# Mutating a minibinder against a ParB-like nuclease domain

The target is a ParB-like nuclease domain-containing protein from Salisediminibacterium halotolerans, or possibly one domain of it.

Target sequence: MVRKVEIESIQPSVLYLNQKDVGQWLMIGVSEDELVKEPFPAIIVDQQIILIDDHPRAFLAAQTGNRYIQIAIHKEIENAHEYGEMAKKCRENGVNELTDLTKQILSPEDYQRRRQNEIPAFFSGS

Starting binder: NRRFRDFSDPEYRRKLREGLEKMLAKVRKRLREAEEDGGDDEKEEERLEELIEFLESMLKDLQ

In silico complex, binder last:
């Protein structure tokens, strides 16, 4: 189920981005079309849109001035509660929208070190 | 600070440089537009400036 939403309404569910993943997207698709041609996977919890994957791609889409993007809404996923908790933690740490991740881009070495010592779900897997 | 170390493939480096330059152009345009709107969104300007620094440092690492 695909829906068009304001990109500022999307709540991240990771606290950090790996610089390597951001760089790979920069290398692959720098046009707005490449960043947004596929919908972004999301869930809705308590009327909040929570991004569940593709955070580096979504971050770059937000930074290129896209006001609206398409989301693919996943319903009744097994780990919806976990994403809700991750989103809450992001908000508690000042990450309330995609562009808040600018300060959260870590070098690959720092990313790996923090991932080993912190909750892995806060780190982009893509 | 290590970002894209060990990119020995010239074609990989060329594609990444192109991507960085295109993104920098877009982000710099957004920063100019934010400044022209009266500069009321200091948080957005700061985020864009930080992103520019990040992208510029990646370009420097490709030299």
């Amino acid at each position: 189920m695909v829906r068009k939403v304001e990109i500022e309404s999307i709540q991240p569910s990771v606290l950090y981005l790996n610089q390597k993943d951001v760089g790979q997207w920069l290398m692959i698709g720098v046009s707005e079309d490449e960043l947004v041609k596929e919908p972004f996977p999301a869930i809705i919890v308590d009327q909040q849109i929570i991004l569940i994957d593709d955070h580096p791609r979504a971050f770059l889409a937000a930074q290129t001035g896209n006001r609206y993007i398409q989301i693919a809404i996943h319903k009744e996923i097994e780990n919806a509660h976990e994403y809700g908790e991750m989103a809450k933690k992001c908000r508690e740490n000042g990450v309330n929208e995609l562009t808040d991740l600018t300060k959260q881009i870590l070098s690959p070495e720092d990313y790996q070190r923090r991932r080993q010592n912190e909750i892995p779900a806060f780190f982009s897997g893509s | 600070n290590r970002r894209f170390r060990d990119f020995s493939d010239p074609e990989y480096r060329r594609k990444l440089r192109e991507g960085l330059e295109k993104m920098l152009a877009k982000v710099r345009k957004r920063l100019r537009e934010a400044e022209e709107d009266g500069g009321d969104d200091e948080k957005e300007e700061e985020r864009l400036e930080e992103l520019i620094e990040f992208l510029e440092s990646m370009l420097k690492d490709l030299q």

All structures and binding effects here are model predictions, so experiments could show something different.

## Trial 1: F4→N, K22→M, R30→T

Together, F4→N in the N-terminal loop and K22→M and R30→T in helix 1 rank worse than the starting design, our first template. Binder F4 has no stable contact, but K22 lies against target V30, and R30 hydrogen-bonds to the backbone of target A62 and Q63 while touching T64 and G65. Threonine is probably too short to do that job. However, the variant cannot be placed reliably, and no single mutation can be blamed.

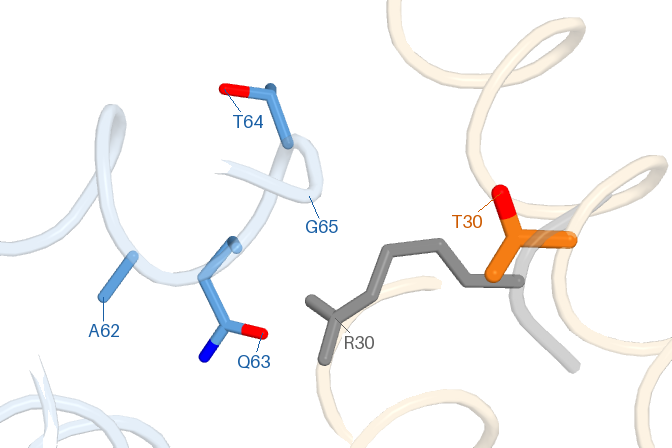
R30→T near target A62, Q63, T64 and G65, with the old side chain gray, the new one orange and target residues blue. Only one of the repeated predictions is pictured each time, with dashes for its possible hydrogen bonds; some don't hold up in repeat predictions, and the text doesn't count them.

## Trial 2: N1→L

N1→L, at the start of the binder's loop, is predicted to be harmless. Neither residue holds on to the target, so the added hydrophobic surface has no evident partner. The template stays.

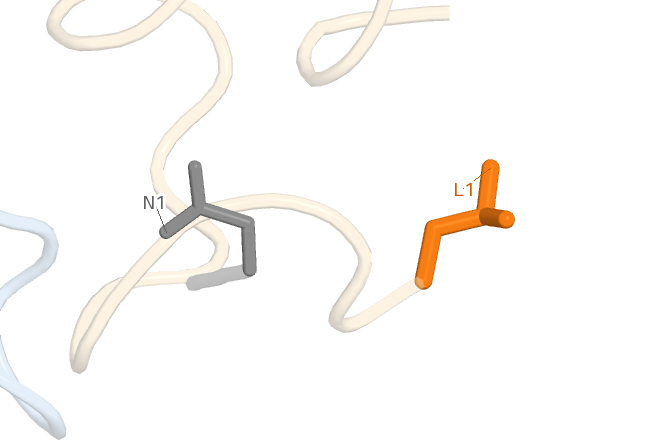
N1→L, with the old binder laid onto the new pose and no target residue close enough to draw.

## Trial 3: K26→Y, R30→M, R47→A

K26→Y and R30→M in helix 1, with R47→A in helix 2, give a poorer predicted binder. In the template, binder K26 rests on target T64, R30 hydrogen-bonds to the target backbone, and R47 touches target T99 and forms a salt bridge with D100. Methionine and alanine cannot make those polar interactions, which may explain the loss. The variant's pose is uncertain, and it is dropped.

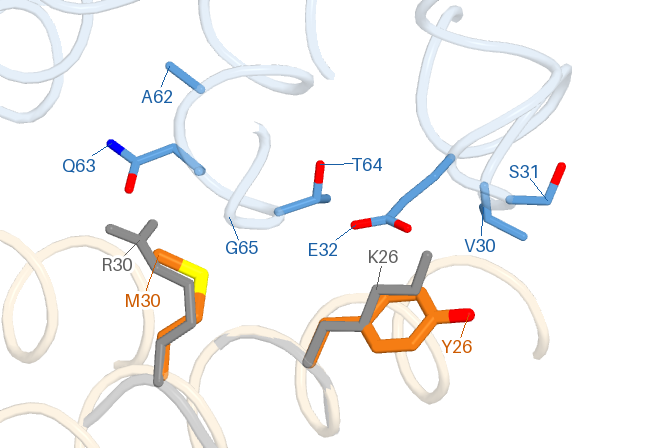
R30→M and K26→Y, laid onto the earlier design's pose, near target V30, S31, E32 and A62 to G65.

## Trial 4: L16→F

L16→F in helix 1 is predicted to destabilize the complex. The leucine fits against target G23 and M27. Glycine has no side chain, so it leaves a shallow hollow on the target helix, and a rigid ring may be too bulky for it. Without a trustworthy pose for the variant, that remains an inference. L16 stays.

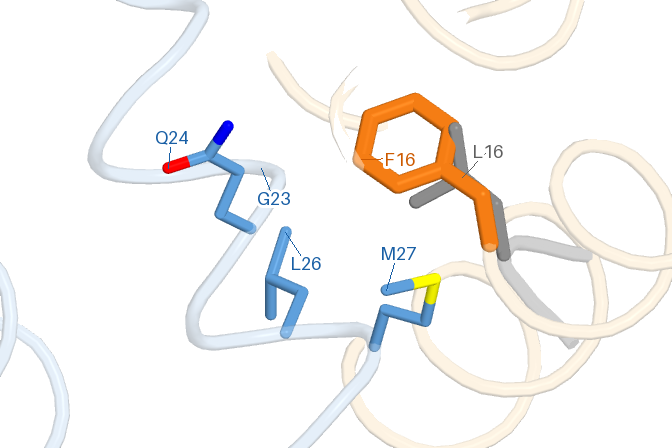
L16→F beside target G23, Q24, L26 and M27.

## Trial 5: R3→Q, K43→N, L55→F

With R3→Q in the loop and K43→N and L55→F in helix 2, the design ranks about level with the template. Binder position 3 goes from no stable contact to grazing target P108 and E109, while 43 stays off the target. L55 only brushes target L26, whereas F55 settles against both L26 and L60. The extra hydrophobic contact brings the set no net gain, and it is not kept.

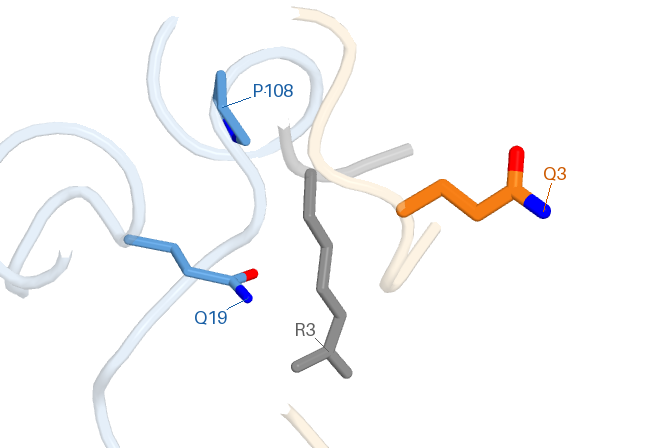
R3→Q with target Q19 and P108.

## Trial 6: K22→N

Making K22→N in helix 1 leaves the ranking essentially unchanged. The shorter asparagine gives up the lysine's contact with target V30, so that contact appears dispensable. The template keeps K22.

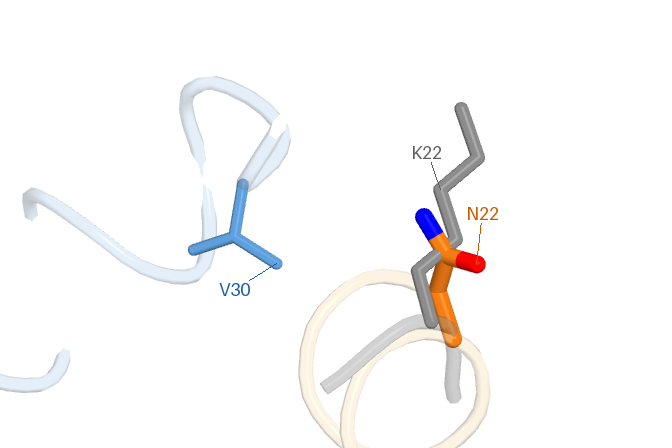
K22→N next to target V30.

## Trial 7: N1→T, R2→L, F54→M

N1→T and R2→L in the loop, plus F54→M in helix 2, are predicted to be harmless as a group. Both loop positions, previously free, now skim target I28. M54 keeps the phenylalanine's contact with target I105 but trades Q19 and V22 for F59. Elsewhere, binder R30 loses target G65 and binder M58 loses target L26. Gains and losses may cancel, and nothing is carried forward.

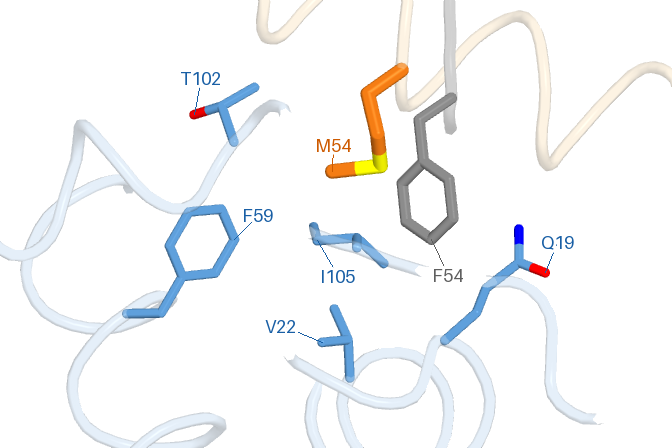
F54→M among target Q19, V22, F59, T102 and I105.

## Trial 8: R3→Q

On its own, the loop mutation R3→Q ranks better and becomes the template. Neither side chain has a lasting target contact, so the contacts don't explain the gain. Since the same mutation is part of trial 5, its partners there may be offsetting it.

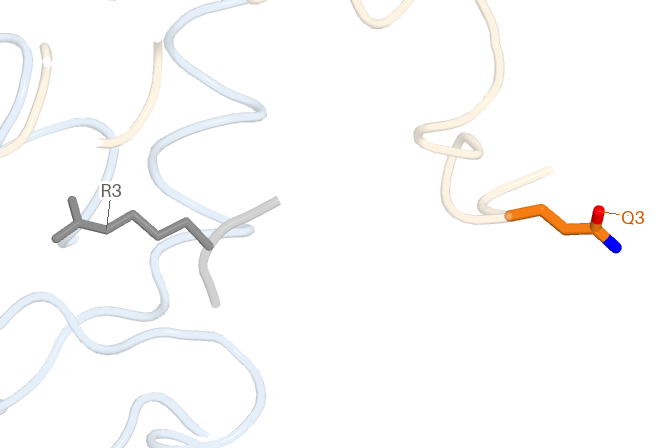
R3→Q, with the old binder laid onto the new pose and no target residue within drawing range.

## Trial 9: K22→M

K22→M in helix 1, now tried alone, is predicted to be harmful and is rejected. The lysine touches target V30, while the variant has no dependable pose. Losing that contact or the charge is unlikely to be the cause, since asparagine loses both in trial 6 without penalty. This position may simply prefer a polar side chain.

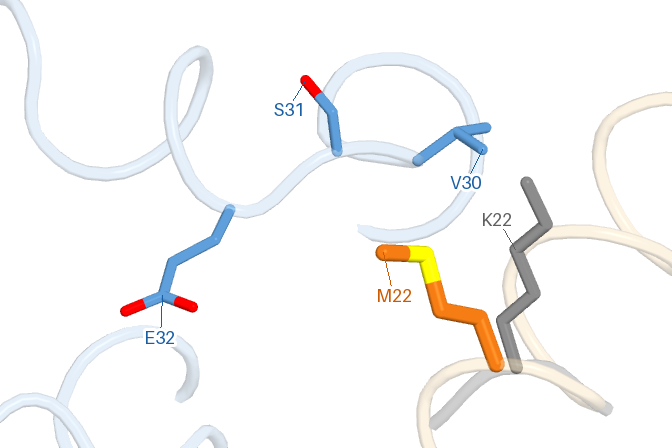
K22→M near target V30, S31 and E32.

## Trial 10: F7→P

F7→P in the loop yields a far better predicted binder, which takes over as the template. Position 7 makes no consistent target contact before or after, so the contacts offer no explanation. Proline restricts the backbone, and it may help hold the loop in a shape that suits binding.

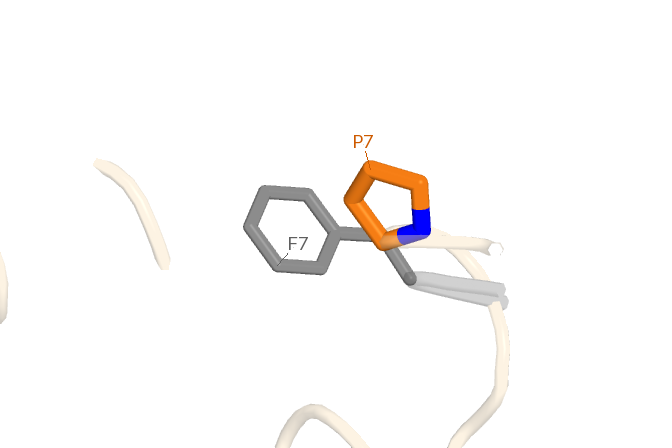
F7→P, with no target residue near enough to be drawn.

## Trial 11: K15→Q

The helix 1 mutation K15→Q ranks far worse, so K15 stays. Both side chains touch target M27. Elsewhere, binder R47 loses the salt bridge it makes with target E97 in this template and gains contact with T99, while binder F4 picks up target K20 and Q24. The lysine's charge or length may matter, although the local contacts don't show how.

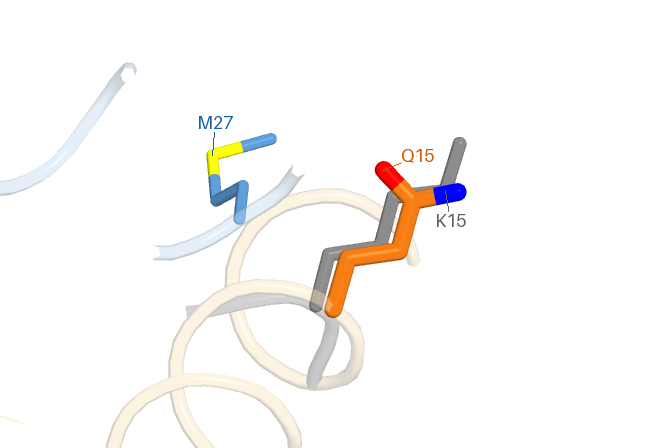
K15→Q beside target M27.

## Trial 12: L55→E

L55→E in helix 2 is predicted to destabilize the complex severely and is discarded. The leucine makes only slight contact with target L26, yet the glutamate variant cannot be positioned with confidence. Phenylalanine is tolerated here within trial 5, so the likely problem is a charge in hydrophobic surroundings, which could disturb the interface or the binder's own core.

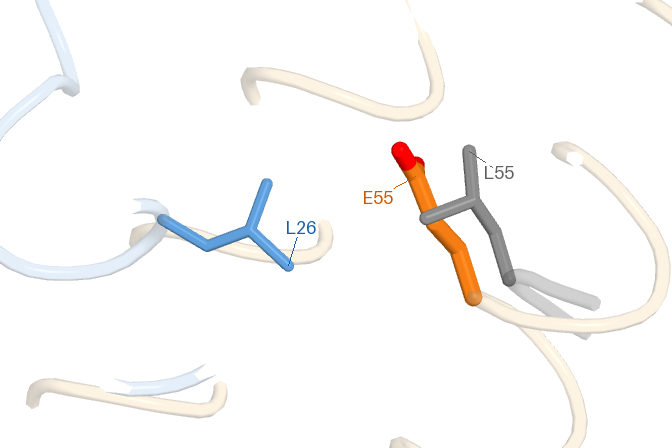
L55→E near target L26.

## Trial 13: L51→F

L51→F in helix 2 is predicted to stabilize the complex and joins the template. Leucine touches target Q63 and T102. Phenylalanine keeps both and also reaches F59 and L60, so the larger ring probably fills hydrophobic space that leucine leaves open. Binder R30 also gains contact with target T64, while binder M58 loses target L26.

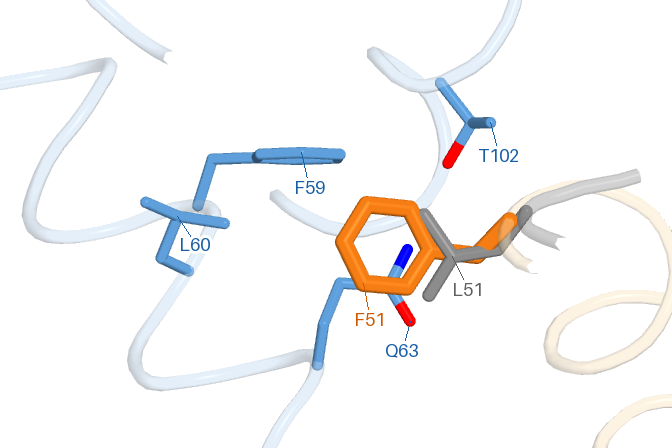
L51→F among target F59, L60, Q63 and T102.

## Trial 14: V27→A, E50→D, F54→L

Combining V27→A in helix 1 with E50→D and F54→L in helix 2 makes no real difference to the ranking. A27 drops the valine's faint contact with target Q63. D50, though shorter, preserves the salt bridge to target K103. L54 stays on target I105 and swaps Q19 for F59 and T102, while binder F51 loses T102 and R30 loses target G65. As in trial 7, position 54 seems to accept another hydrophobic residue. The template is unchanged.

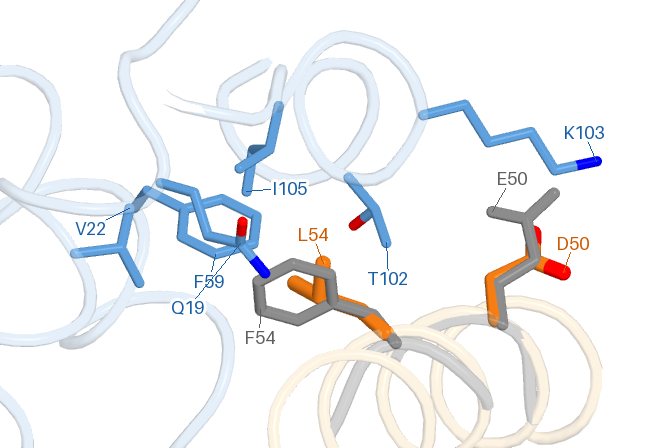
F54→L and E50→D with target Q19, V22, F59, T102, K103 and I105.

## Trial 15: K15→R

K15→R in helix 1 is predicted to be harmless, and the template keeps its lysine. Arginine maintains the contact with target M27, though binder F51 loses target T102. Set beside the glutamine result, this suggests that position 15 needs a long, positively charged side chain, and that touching M27 is not enough.

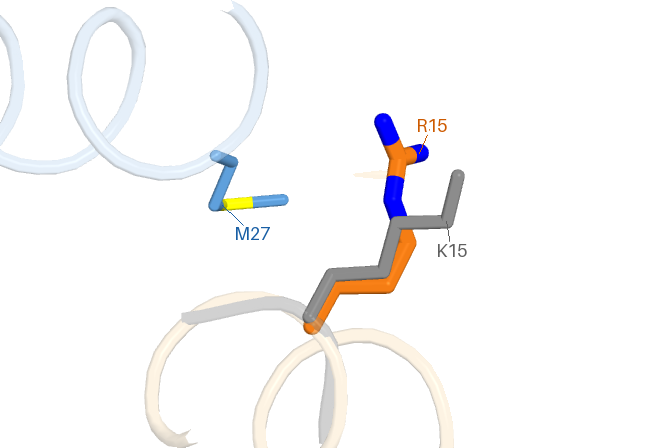
K15→R beside target M27.

## Trial 16: L16→A

L16→A in helix 1 makes a far poorer predicted binder and is not kept. Alanine still touches target M27 but no longer reaches G23. Binder K15 also loses target M27, and binder K22 loses target V30. The methyl group probably leaves the hollow over G23 unfilled, loosening this stretch of the helix.

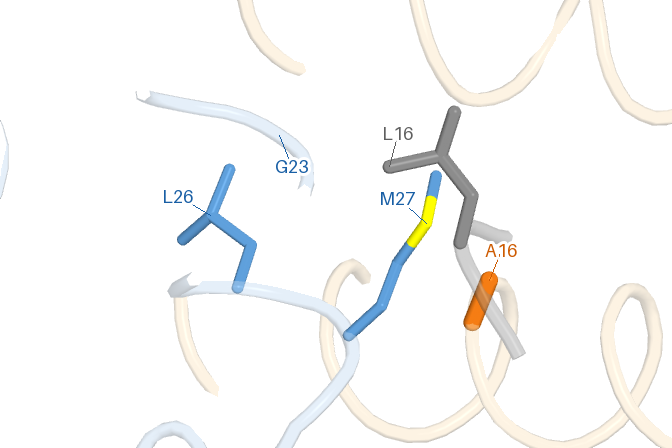
L16→A facing target G23, L26 and M27.

## Trial 17: Q3→I, R5→Y, E33→A

Q3→I and R5→Y in the loop, with E33→A in helix 1, rank better, and all three enter the template. Q3 has no stable contact, whereas I3 lies against target M27 and hydrogen-bonds to Q24 through its backbone. R5 just grazes target K20, but the broad ring of Y5 rests on K20 and P108. Position 33 stays clear of the target, and binder K22 loses target V30. Anchoring the loop plausibly explains the gain, though no mutation is isolated.

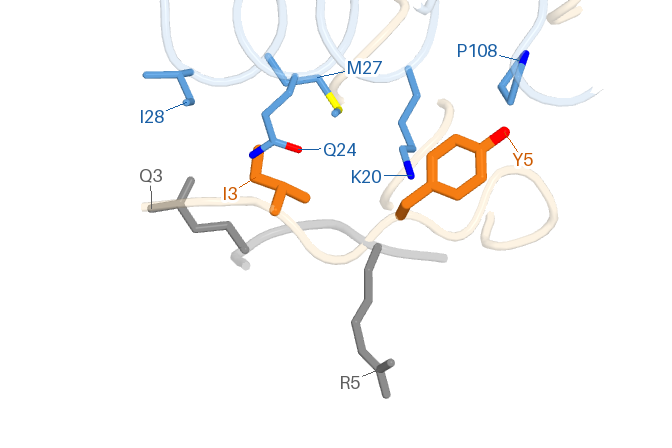
Q3→I and R5→Y with target K20, Q24, M27, I28 and P108.

## Trial 18: L16→R

L16→R in helix 1 is predicted to be very harmful, so the template stands. Arginine keeps target M27 but loses G23, suggesting that a long, charged side chain cannot sit in the hollow. The loop also comes loose: binder I3 loses target Q24 and M27, and Y5 loses P108. A new salt bridge from binder K26 to target E32 and a contact from binder F54 to target V22 do not compensate.

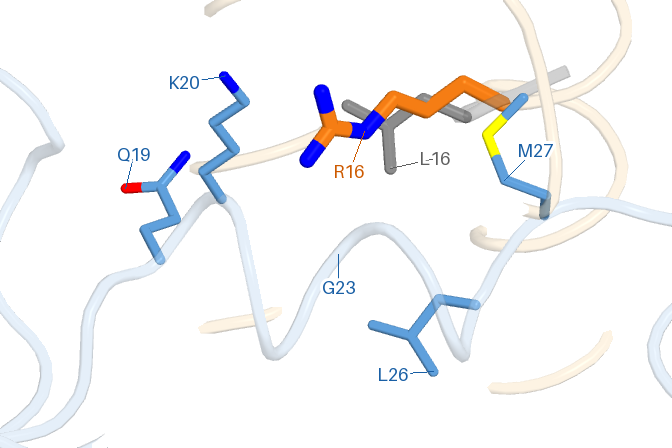
L16→R among target Q19, K20, G23, L26 and M27.

## The best design and what the target wants

The best design comes from trial 17. It differs from the start by R3→I, R5→Y, F7→P, E33→A and L51→F, ranks far better, and has a confidently predicted interface.

Final binder: NRIFYDPSDPEYRRKLREGLEKMLAKVRKRLRAAEEDGGDDEKEEERLEEFIEFLESMLKDLQ

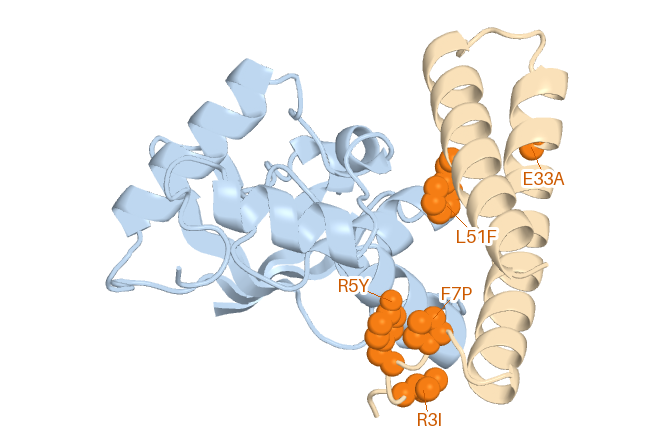
The whole final complex, with the target pale blue, the binder pale orange and side chains that differ from the start as orange spheres.

The predictions favor a hydrophobic face on helix 1, with binder Y12, L16, L20 and M23 covering target G23, L26, M27 and V30. Position 16 is demanding: leucine beats the aromatic, small and charged alternatives tried. Next door, position 15 favors lysine or arginine.

On helix 2, the predictions favor phenylalanine at 51, reaching target F59 and L60, and hydrophobic residues at 54 and 55. Either acid at 50 pairs with target K103. Binder R30, which hydrogen-bonds to the backbone of target Q63, and R47, which bonds to target T99, look worth keeping, although they are only replaced in groups.

In the loop, proline at 7 is strongly favored despite having no stable target contact. I3 and Y5, introduced together with A33, extend the interface to target K20, Q24 and P108, and binder R2 forms a salt bridge with target D21.

The predictions argue against glutamine at 15, phenylalanine, alanine or arginine at 16, methionine at 22 and glutamate at 55.